# Fitting an antibody to a DUF4248 protein

This site on a DUF4248 domain-containing protein from Bacteroidales poses a mixed chemical problem. Its helices offer aromatic and aliphatic side chains to bury, while its loops present a histidine, a glutamate and backbone groups that need polar partners once water is displaced.

Target sequence: MKTETTATSVNPKEMPETANSTRIQTYSKSQLATLYLPHIQSASARRTLRSWIAQNTELQAALAQTGYSEKAILLTPAQVGLFFKFLGEP

Starting antibody Fv: VH: QITLKESGPTLVKPTQTLTLTCTFSGFSSSNGPIIISWIRQPPGKALEWLALIDGSDHKANNPSLKSRLTVTKDTSKNQVVLTMTNMDPVDTATYYCARIRPRRGFLYWGQGTLVTVSS VL: DIQMTQSPSSLSTSVGDRVTITCRASQGINNQLAWYQQKPGKAPKLLIYEASNLFSGVASRFSGSGSGTDFTFTISSLQPEDVATYFCQQYDGSHRTFGQGTKLEIK

A model of the two together, with the target as the first chain:
Amino acid sequence: MKTETTATSVNPKEMPETANSTRIQTYSKSQLATLYLPHIQSASARRTLRSWIAQNTELQAALAQTGYSEKAILLTPAQVGLFFKFLGEP
Amino acid sequence: QITLKESGPTLVKPTQTLTLTCTFSGFSSSNGPIIISWIRQPPGKALEWLALIDGSDHKANNPSLKSRLTVTKDTSKNQVVLTMTNMDPVDTATYYCARIRPRRGFLYWGQGTLVTVSS
Amino acid sequence: DIQMTQSPSSLSTSVGDRVTITCRASQGINNQLAWYQQKPGKAPKLLIYEASNLFSGVASRFSGSGSGTDFTFTISSLQPEDVATYFCQQYDGSHRTFGQGTKLEIK
Repeated sequence: MKTETTATSVNPKEMPETANSTRIQTYSKSQLATLYLPHIQSASARRTLRSWIAQNTELQAALAQTGYSEKAILLTPAQVGLFFKFLGEP
Repeated sequence: QITLKESGPTLVKPTQTLTLTCTFSGFSSSNGPIIISWIRQPPGKALEWLALIDGSDHKANNPSLKSRLTVTKDTSKNQVVLTMTNMDPVDTATYYCARIRPRRGFLYWGQGTLVTVSS
Repeated sequence: DIQMTQSPSSLSTSVGDRVTITCRASQGINNQLAWYQQKPGKAPKLLIYEASNLFSGVASRFSGSGSGTDFTFTISSLQPEDVATYFCQQYDGSHRTFGQGTKLEIK
């Protein structure tokens, strides 16, 4: 089902660590929050994600470099990558 | 190294309240948000999910047991506590705590503790 | 709540045989399905997540497939150390549900 590997020249015997991970792609903020917190309602998950950003100055600085806006609905793959880097993968 | 360990009584009487503590260690920020879950398994029977709690104090409970379960956390001690009221012999089981990641299921499990409910 | 129906409940077969275990969910679960191995007296061990992804360090003879509501776990060539009980588990949304388990034995 997810059988596609990323663009590295992976031998069949070797799986890149990221190939077993949540795919870096465009997500809405609600979608990203739900990946981390599927056990609560979407609005609560978004609020919690906002709180995590507020508590992580390194993530804030990295997002600022991308033109991140708290008002934007969609996150770019680069921004999603920063969330995974600084908050860990869901 | 990530570890989880269950502690608490191994014998309780019917109608008593069970309190179990999960103590965990070895987690880093690169492991993602910490979500701890309780699971039980009666001897020779299937696993049954009980509850979970995350680092922001959000919770989910097995709906068939919701009125009997309370889960809380003590972040300063890296502990999660399960309380289950009105114990009955059918609640005899091995109780596990486990770390979950939402996209990967139950990655790390404690060794489990057998709780026997009898008079 | 989502129910998981696992079959067979037990299986006895020979070293080297192909083993197939199935799970059916009562509704779609967005491939949020894991397979665990549990040996007597031990906690379960994660083998497969998201229906088909092999967890780090798990032997390649184990595999998973399926989508929607129907999922299959396969051991391509049974080894003596694979004697265990196997469980499927859905983790879509806020609740978690395990299958009843399959006890695997060697003839």

All structures and effects on binding were computed, not measured. H: and L: mark the antibody's heavy and light chains, each numbered sequentially, and unprefixed residues belong to the target. Each mutant was built on and compared with the current lead, initially the starting Fv.

## H:Arg101→His + L:Asn53→His

This form was predicted to perform far worse than the current lead. H:Arg101, in CDR-H3, had lain against Glu89 and hydrogen-bonded to its backbone, while L:Asn53, in CDR-L2, had grazed Asn20. The mutant could not be placed reliably. Histidine may lack arginine's reach, but neither change was isolated.

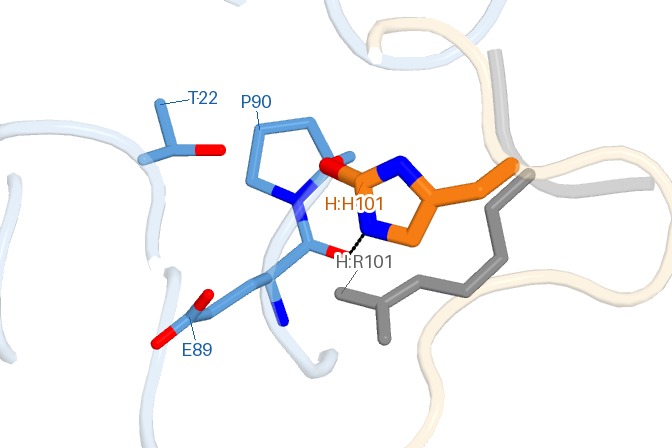
H:Arg101→His near Thr22, Glu89 and Pro90, with the old side chain gray, the new one orange and target residues blue. Dashes in these pictures mark polar contacts in a single prediction; the description keeps to bonds found in a majority of the models.

## H:Gly32→Ala + L:Ser94→Asp

With these changes, the modelled interaction was strongly disfavoured. H:Gly32, in CDR-H1, had brushed Leu87, Gly88 and Glu89, and L:Ser94, in CDR-L3, had rested against His39. No dependable arrangement emerged, and either the added methyl group or the new charge could have been responsible.

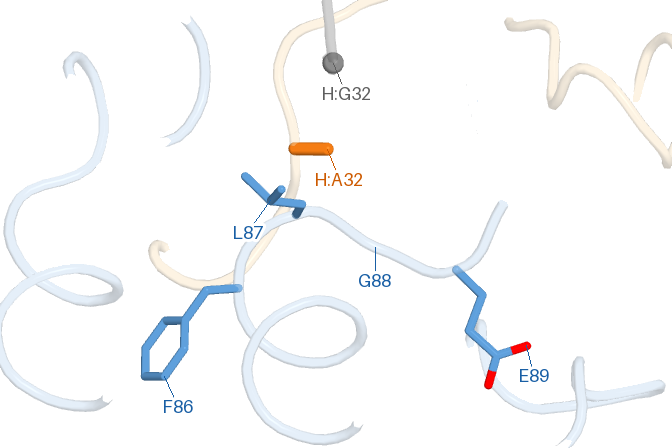
H:Gly32→Ala beside Phe86, Leu87, Gly88 and Glu89.

## H:Arg101→Val

If tested, this mutant would be expected to fall behind the current lead. Its geometry was uncertain, but valine's short, nonpolar side chain cannot reproduce arginine's hydrogen bond to the Glu89 backbone, a plausible source of the loss.

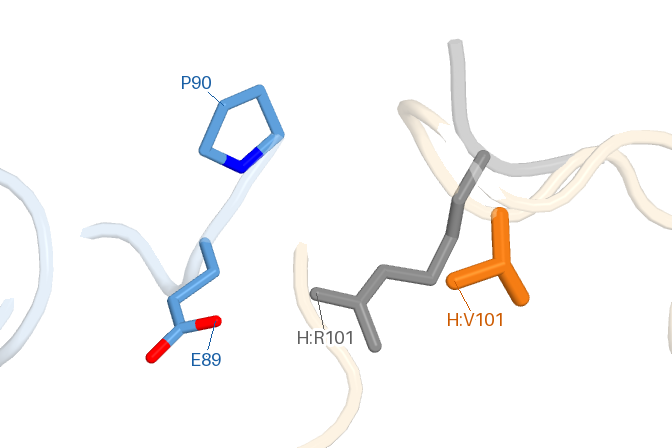
H:Arg101→Val laid onto the earlier pose, near Glu89 and Pro90.

## H:Asp54→His + L:Ser94→His

With both histidines, the complex was predicted to be much less stable. Both original residues had touched His39, with H:Asp54, in CDR-H2, also hydrogen-bonding to it. The added rings may have crowded His39, though no trustworthy structure confirmed this.

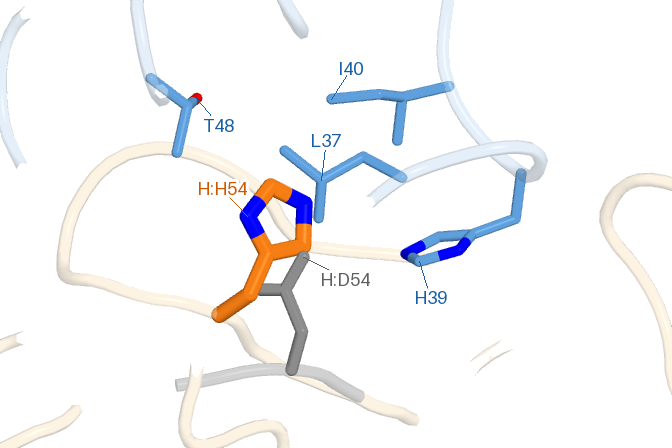
H:Asp54→His with Leu37, His39, Ile40 and Thr48.

## H:Ser56→Phe

The computed binding outlook was strongly negative. This CDR-H2 serine had only skimmed Thr48 and Trp52. Phenylalanine can stack against tryptophan, but it needs room to do so. The mutant's placement was unresolved, so crowding remained a guess.

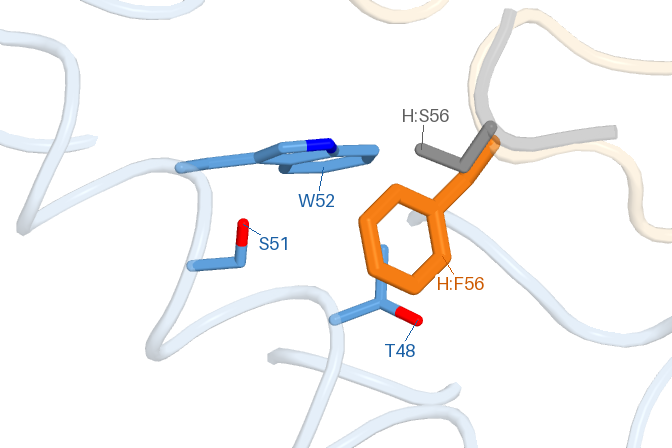
H:Ser56→Phe laid onto the earlier pose, near Thr48, Ser51 and Trp52.

## H:Leu52→Lys + H:Arg103→Glu

Against the target, this form performed far worse than the current lead in the predictions. H:Leu52, in CDR-H2, had leaned on His39, and H:Arg103, in CDR-H3, on Leu35 and Pro90. The new contacts could not be established. Adding a charge at a nonpolar contact or shortening arginine while reversing its charge could each have been costly.

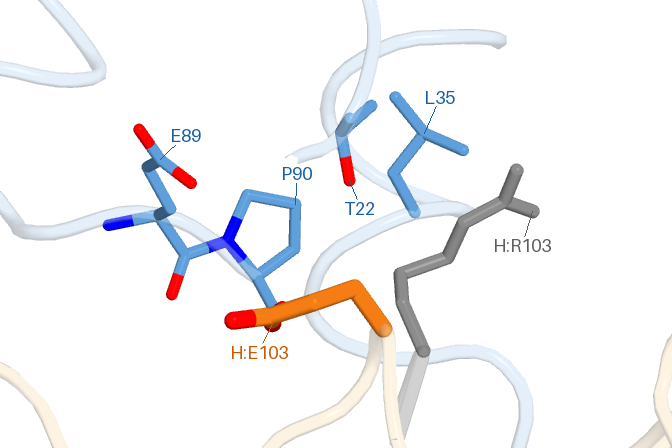
H:Arg103→Glu laid onto the earlier pose, near Thr22, Leu35, Glu89 and Pro90.

## H:Gly32→Pro + H:Leu107→Asp

In this mutant, interaction with the target was predicted to be favoured, and both changes entered the current lead. Where glycine had made only glancing contact, H:Pro32 settled against Trp52 and Leu87. The antibody shifted, bringing H:Pro33 against Gly88. Neither leucine nor aspartate at H:107, in CDR-H3, kept steady contact with the target.

Proline adds nonpolar surface and restricts the backbone, which plausibly suited this hydrophobic patch. Still, the changes came together, so an indirect contribution from H:Asp107 could not be excluded.

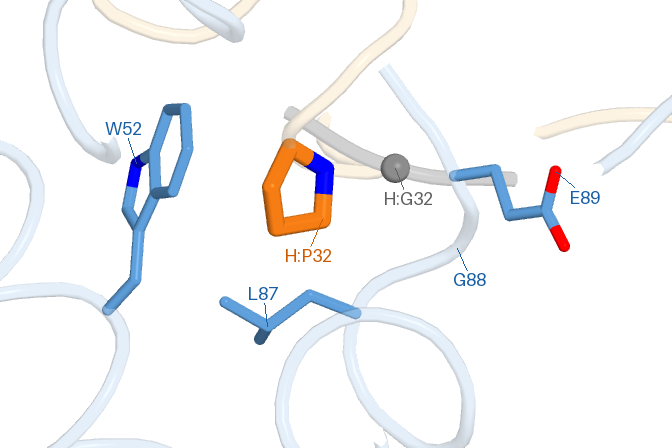
H:Gly32→Pro with Trp52, Leu87, Gly88 and Glu89.

## H:Gly55→Ser

This mutant was expected to come out far ahead of the current lead, and it took over that role. The CDR-H2 glycine had made no lasting target contact, whereas serine lightly touched Trp52 in a shifted complex. So faint a contact hardly explained so large a gain. Serine, being less flexible than glycine, may have steadied the loop.

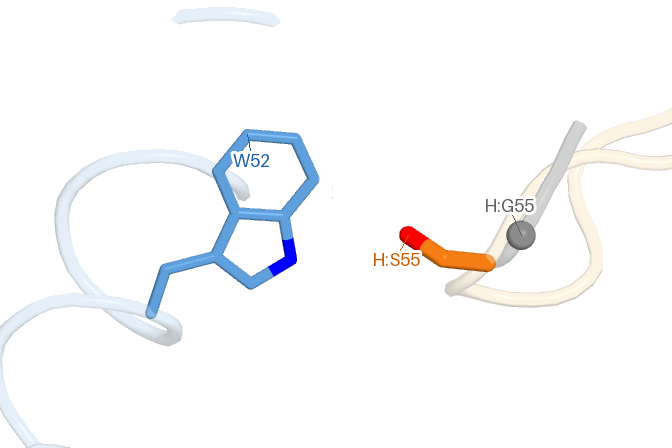
H:Gly55→Ser beside Trp52.

## H:Arg104→Tyr

With tyrosine here, the modelled complex was much less stable. This CDR-H3 position exchanged a salt bridge with Glu89 for a hydrogen bond to the Asn20 backbone. As the antibody moved, H:Pro33 left Gly88 and Glu89 for Trp52, and H:Pro102 lost Pro90. New hydrogen bonds, from H:His58 to Thr48 and from H:Arg101 to the Pro90 backbone, did not compensate, suggesting that the charge pair and nearby packing mattered more.

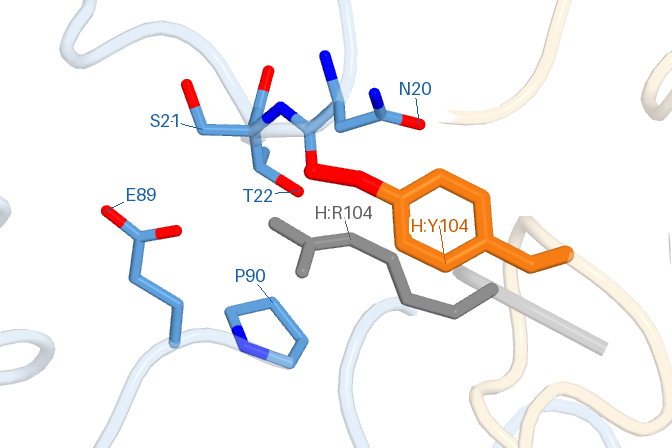
H:Arg104→Tyr with Asn20, Ser21, Thr22, Glu89 and Pro90.

## H:Pro33→Trp + L:Ser52→Gly

The predicted outlook for binding was sharply negative. H:Pro33, in CDR-H1, had fitted against Tyr36, Gly88 and Glu89, but tryptophan retained only Tyr36. In the shifted complex, H:Arg103 lost Pro90, and H:Arg104 met Asn20 but gave up its salt bridge. Position L:52, in CDR-L2, had no steady contact before or after. Tryptophan's bulk was the likelier cause, although it was not tested alone.

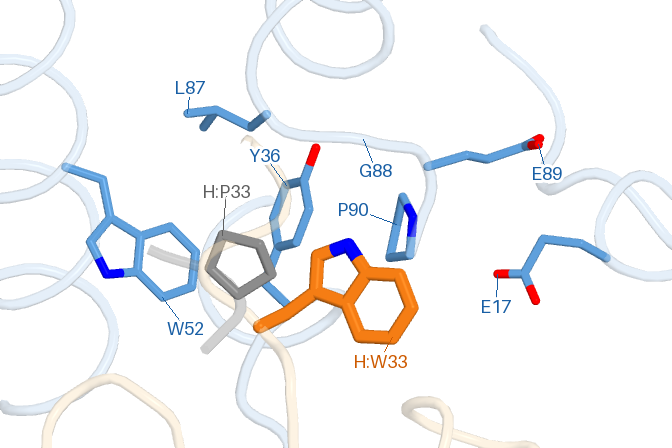
H:Pro33→Trp amid target residues including Tyr36, Trp52, Gly88 and Glu89.

## L:Glu50→Thr

This form was computed to perform about on a par with the current lead, and it was not carried forward. Unlike the CDR-L2 glutamate, which had no persistent contact, threonine lay against Asn20. The antibody also shifted, and H:His58 gained a hydrogen bond to Thr48. Extra contacts thus need not improve predicted binding.

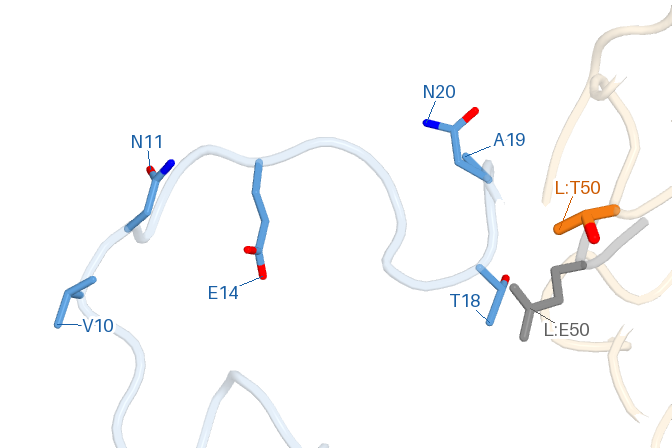
L:Glu50→Thr near target residues including Thr18, Ala19 and Asn20.

## L:Phe55→Ser + L:Gly93→His

Under these changes, the predicted interaction was heavily disfavoured. L:Gly93, in CDR-L3, had grazed Pro38 and His39, whereas histidine held no steady contact in the repositioned complex. Position L:55, in CDR-L2, engaged the target in neither form. The contacts explained little here, and altered loop shape or packing within the antibody may have contributed.

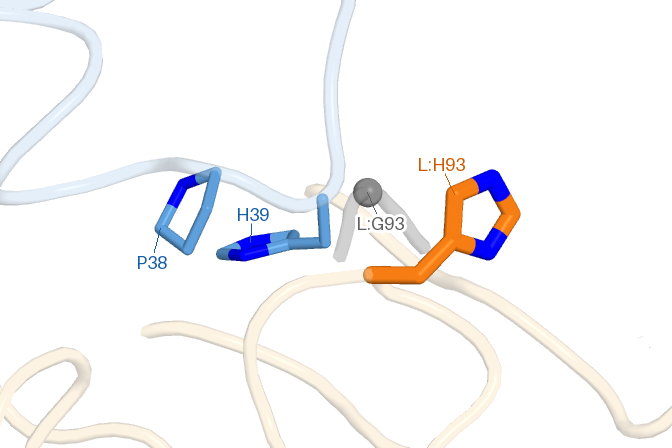
L:Gly93→His near Pro38 and His39.

## H:Leu52→Tyr

In a test, this mutant would be expected to trail the current lead by a wide margin. Leucine had sat against His39, and with tyrosine no reliable binding geometry was found. The larger, rigid ring perhaps did not fit the same space.

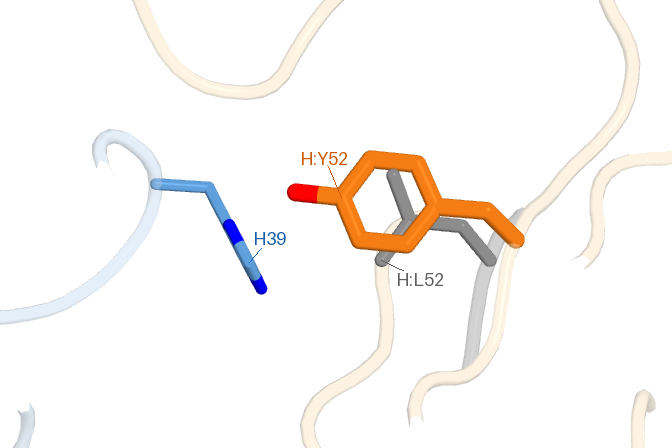
H:Leu52→Tyr beside His39.

## H:Asp54→His

With this change alone, the complex was predicted to be far less stable. Aspartate had hydrogen-bonded to His39, while histidine's contacts could not be assigned. Previously paired with L:Ser94→His, the change was now damaging by itself, suggesting that imidazole was a poor substitute for the carboxylate.

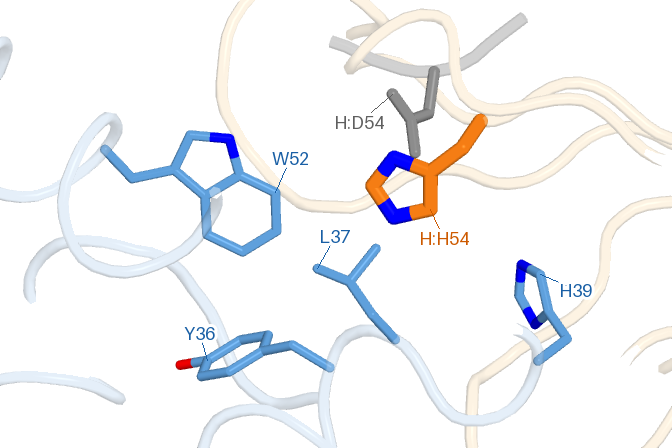
H:Asp54→His with Tyr36, Leu37, His39 and Trp52.

## H:Pro33→Tyr + H:Arg101→Asn

The modelled binding outlook was markedly negative. The pair removed both the proline that met Tyr36, Gly88 and Glu89 and the arginine that reached the Glu89 backbone, leaving no convincing docked structure. The result echoed earlier mutants that enlarged H:33 or shortened H:101, without separating the two effects.

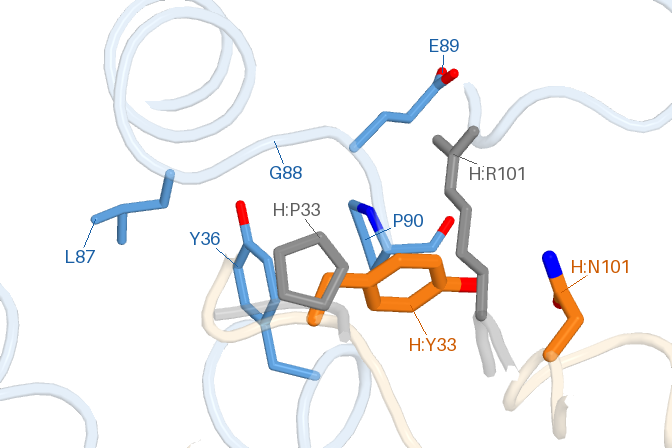
H:Pro33→Tyr + H:Arg101→Asn with Tyr36, Leu87, Gly88, Glu89 and Pro90.

## H:Asp54→Met

The methionine form was predicted to fare far worse than the current lead. Its placement was uncertain, but a thioether accepts hydrogen bonds much more weakly than a carboxylate. Together with the histidine result, this suggested that His39 needed a compact, strong acceptor here.

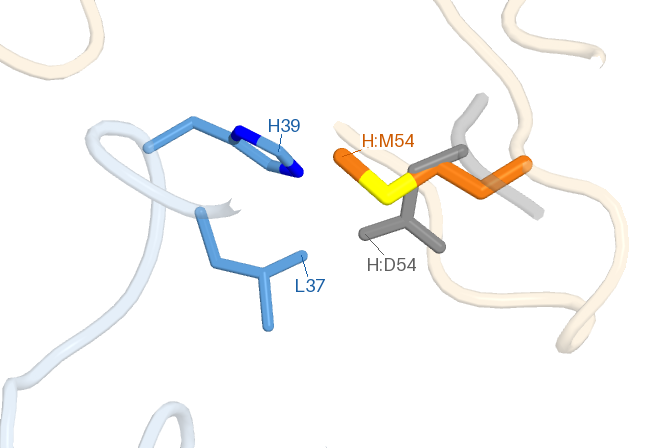
H:Asp54→Met laid onto the earlier pose, near Leu37 and His39.

## The final design: H:Gly32→Pro + H:Gly55→Ser + H:Leu107→Asp

The best design overall carried these three changes and was predicted to bind far better than the start, with a confidently modelled interface.

Final sequence: VH: QITLKESGPTLVKPTQTLTLTCTFSGFSSSNPPIIISWIRQPPGKALEWLALIDSSDHKANNPSLKSRLTVTKDTSKNQVVLTMTNMDPVDTATYYCARIRPRRGFDYWGQGTLVTVSS VL: DIQMTQSPSSLSTSVGDRVTITCRASQGINNQLAWYQQKPGKAPKLLIYEASNLFSGVASRFSGSGSGTDFTFTISSLQPEDVATYFCQQYDGSHRTFGQGTKLEIK

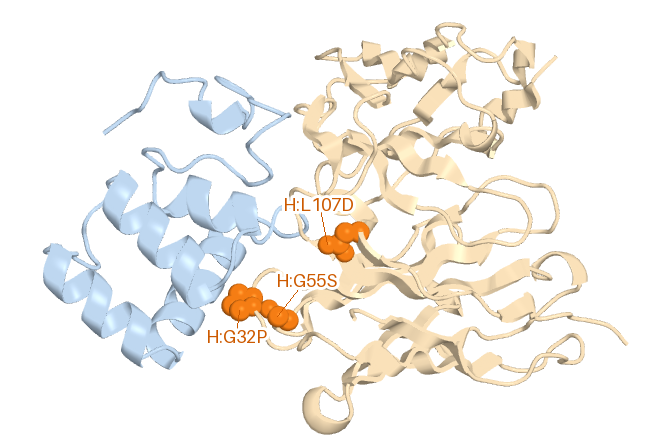
The whole final complex, with the target pale blue, the antibody pale orange and side chains that differ from the start as orange spheres.

## What this target wants from a binder

Around His39, the predictions favoured leucine at H:52 and a hydrogen-bonding aspartate at H:54, with the small L:Ser94 alongside and H:His58 against Ile40 and Thr48.

Near Tyr36, Trp52 and Leu87, they favoured compact residues: prolines at H:32 and H:33, and serines at H:55 and H:56, the latter hydrogen-bonding to Trp52 in the final model. The benefit of H:Ser55 was isolated, whereas H:Pro32 was only seen together with H:Asp107.

In CDR-H3, they favoured long, positive side chains, with H:Arg101 reaching the Glu89 backbone, H:Arg104 pairing with its carboxylate and H:Arg103 lying along Leu35 and Pro90. Among these arginines, H:Pro102 covered Tyr36, Pro38 and Pro90.

The predictions argued against aromatic bulk at H:52, H:56 and probably H:33, against replacing H:Asp54, and against giving up the arginines that held Glu89, even in exchange for new hydrogen bonds elsewhere.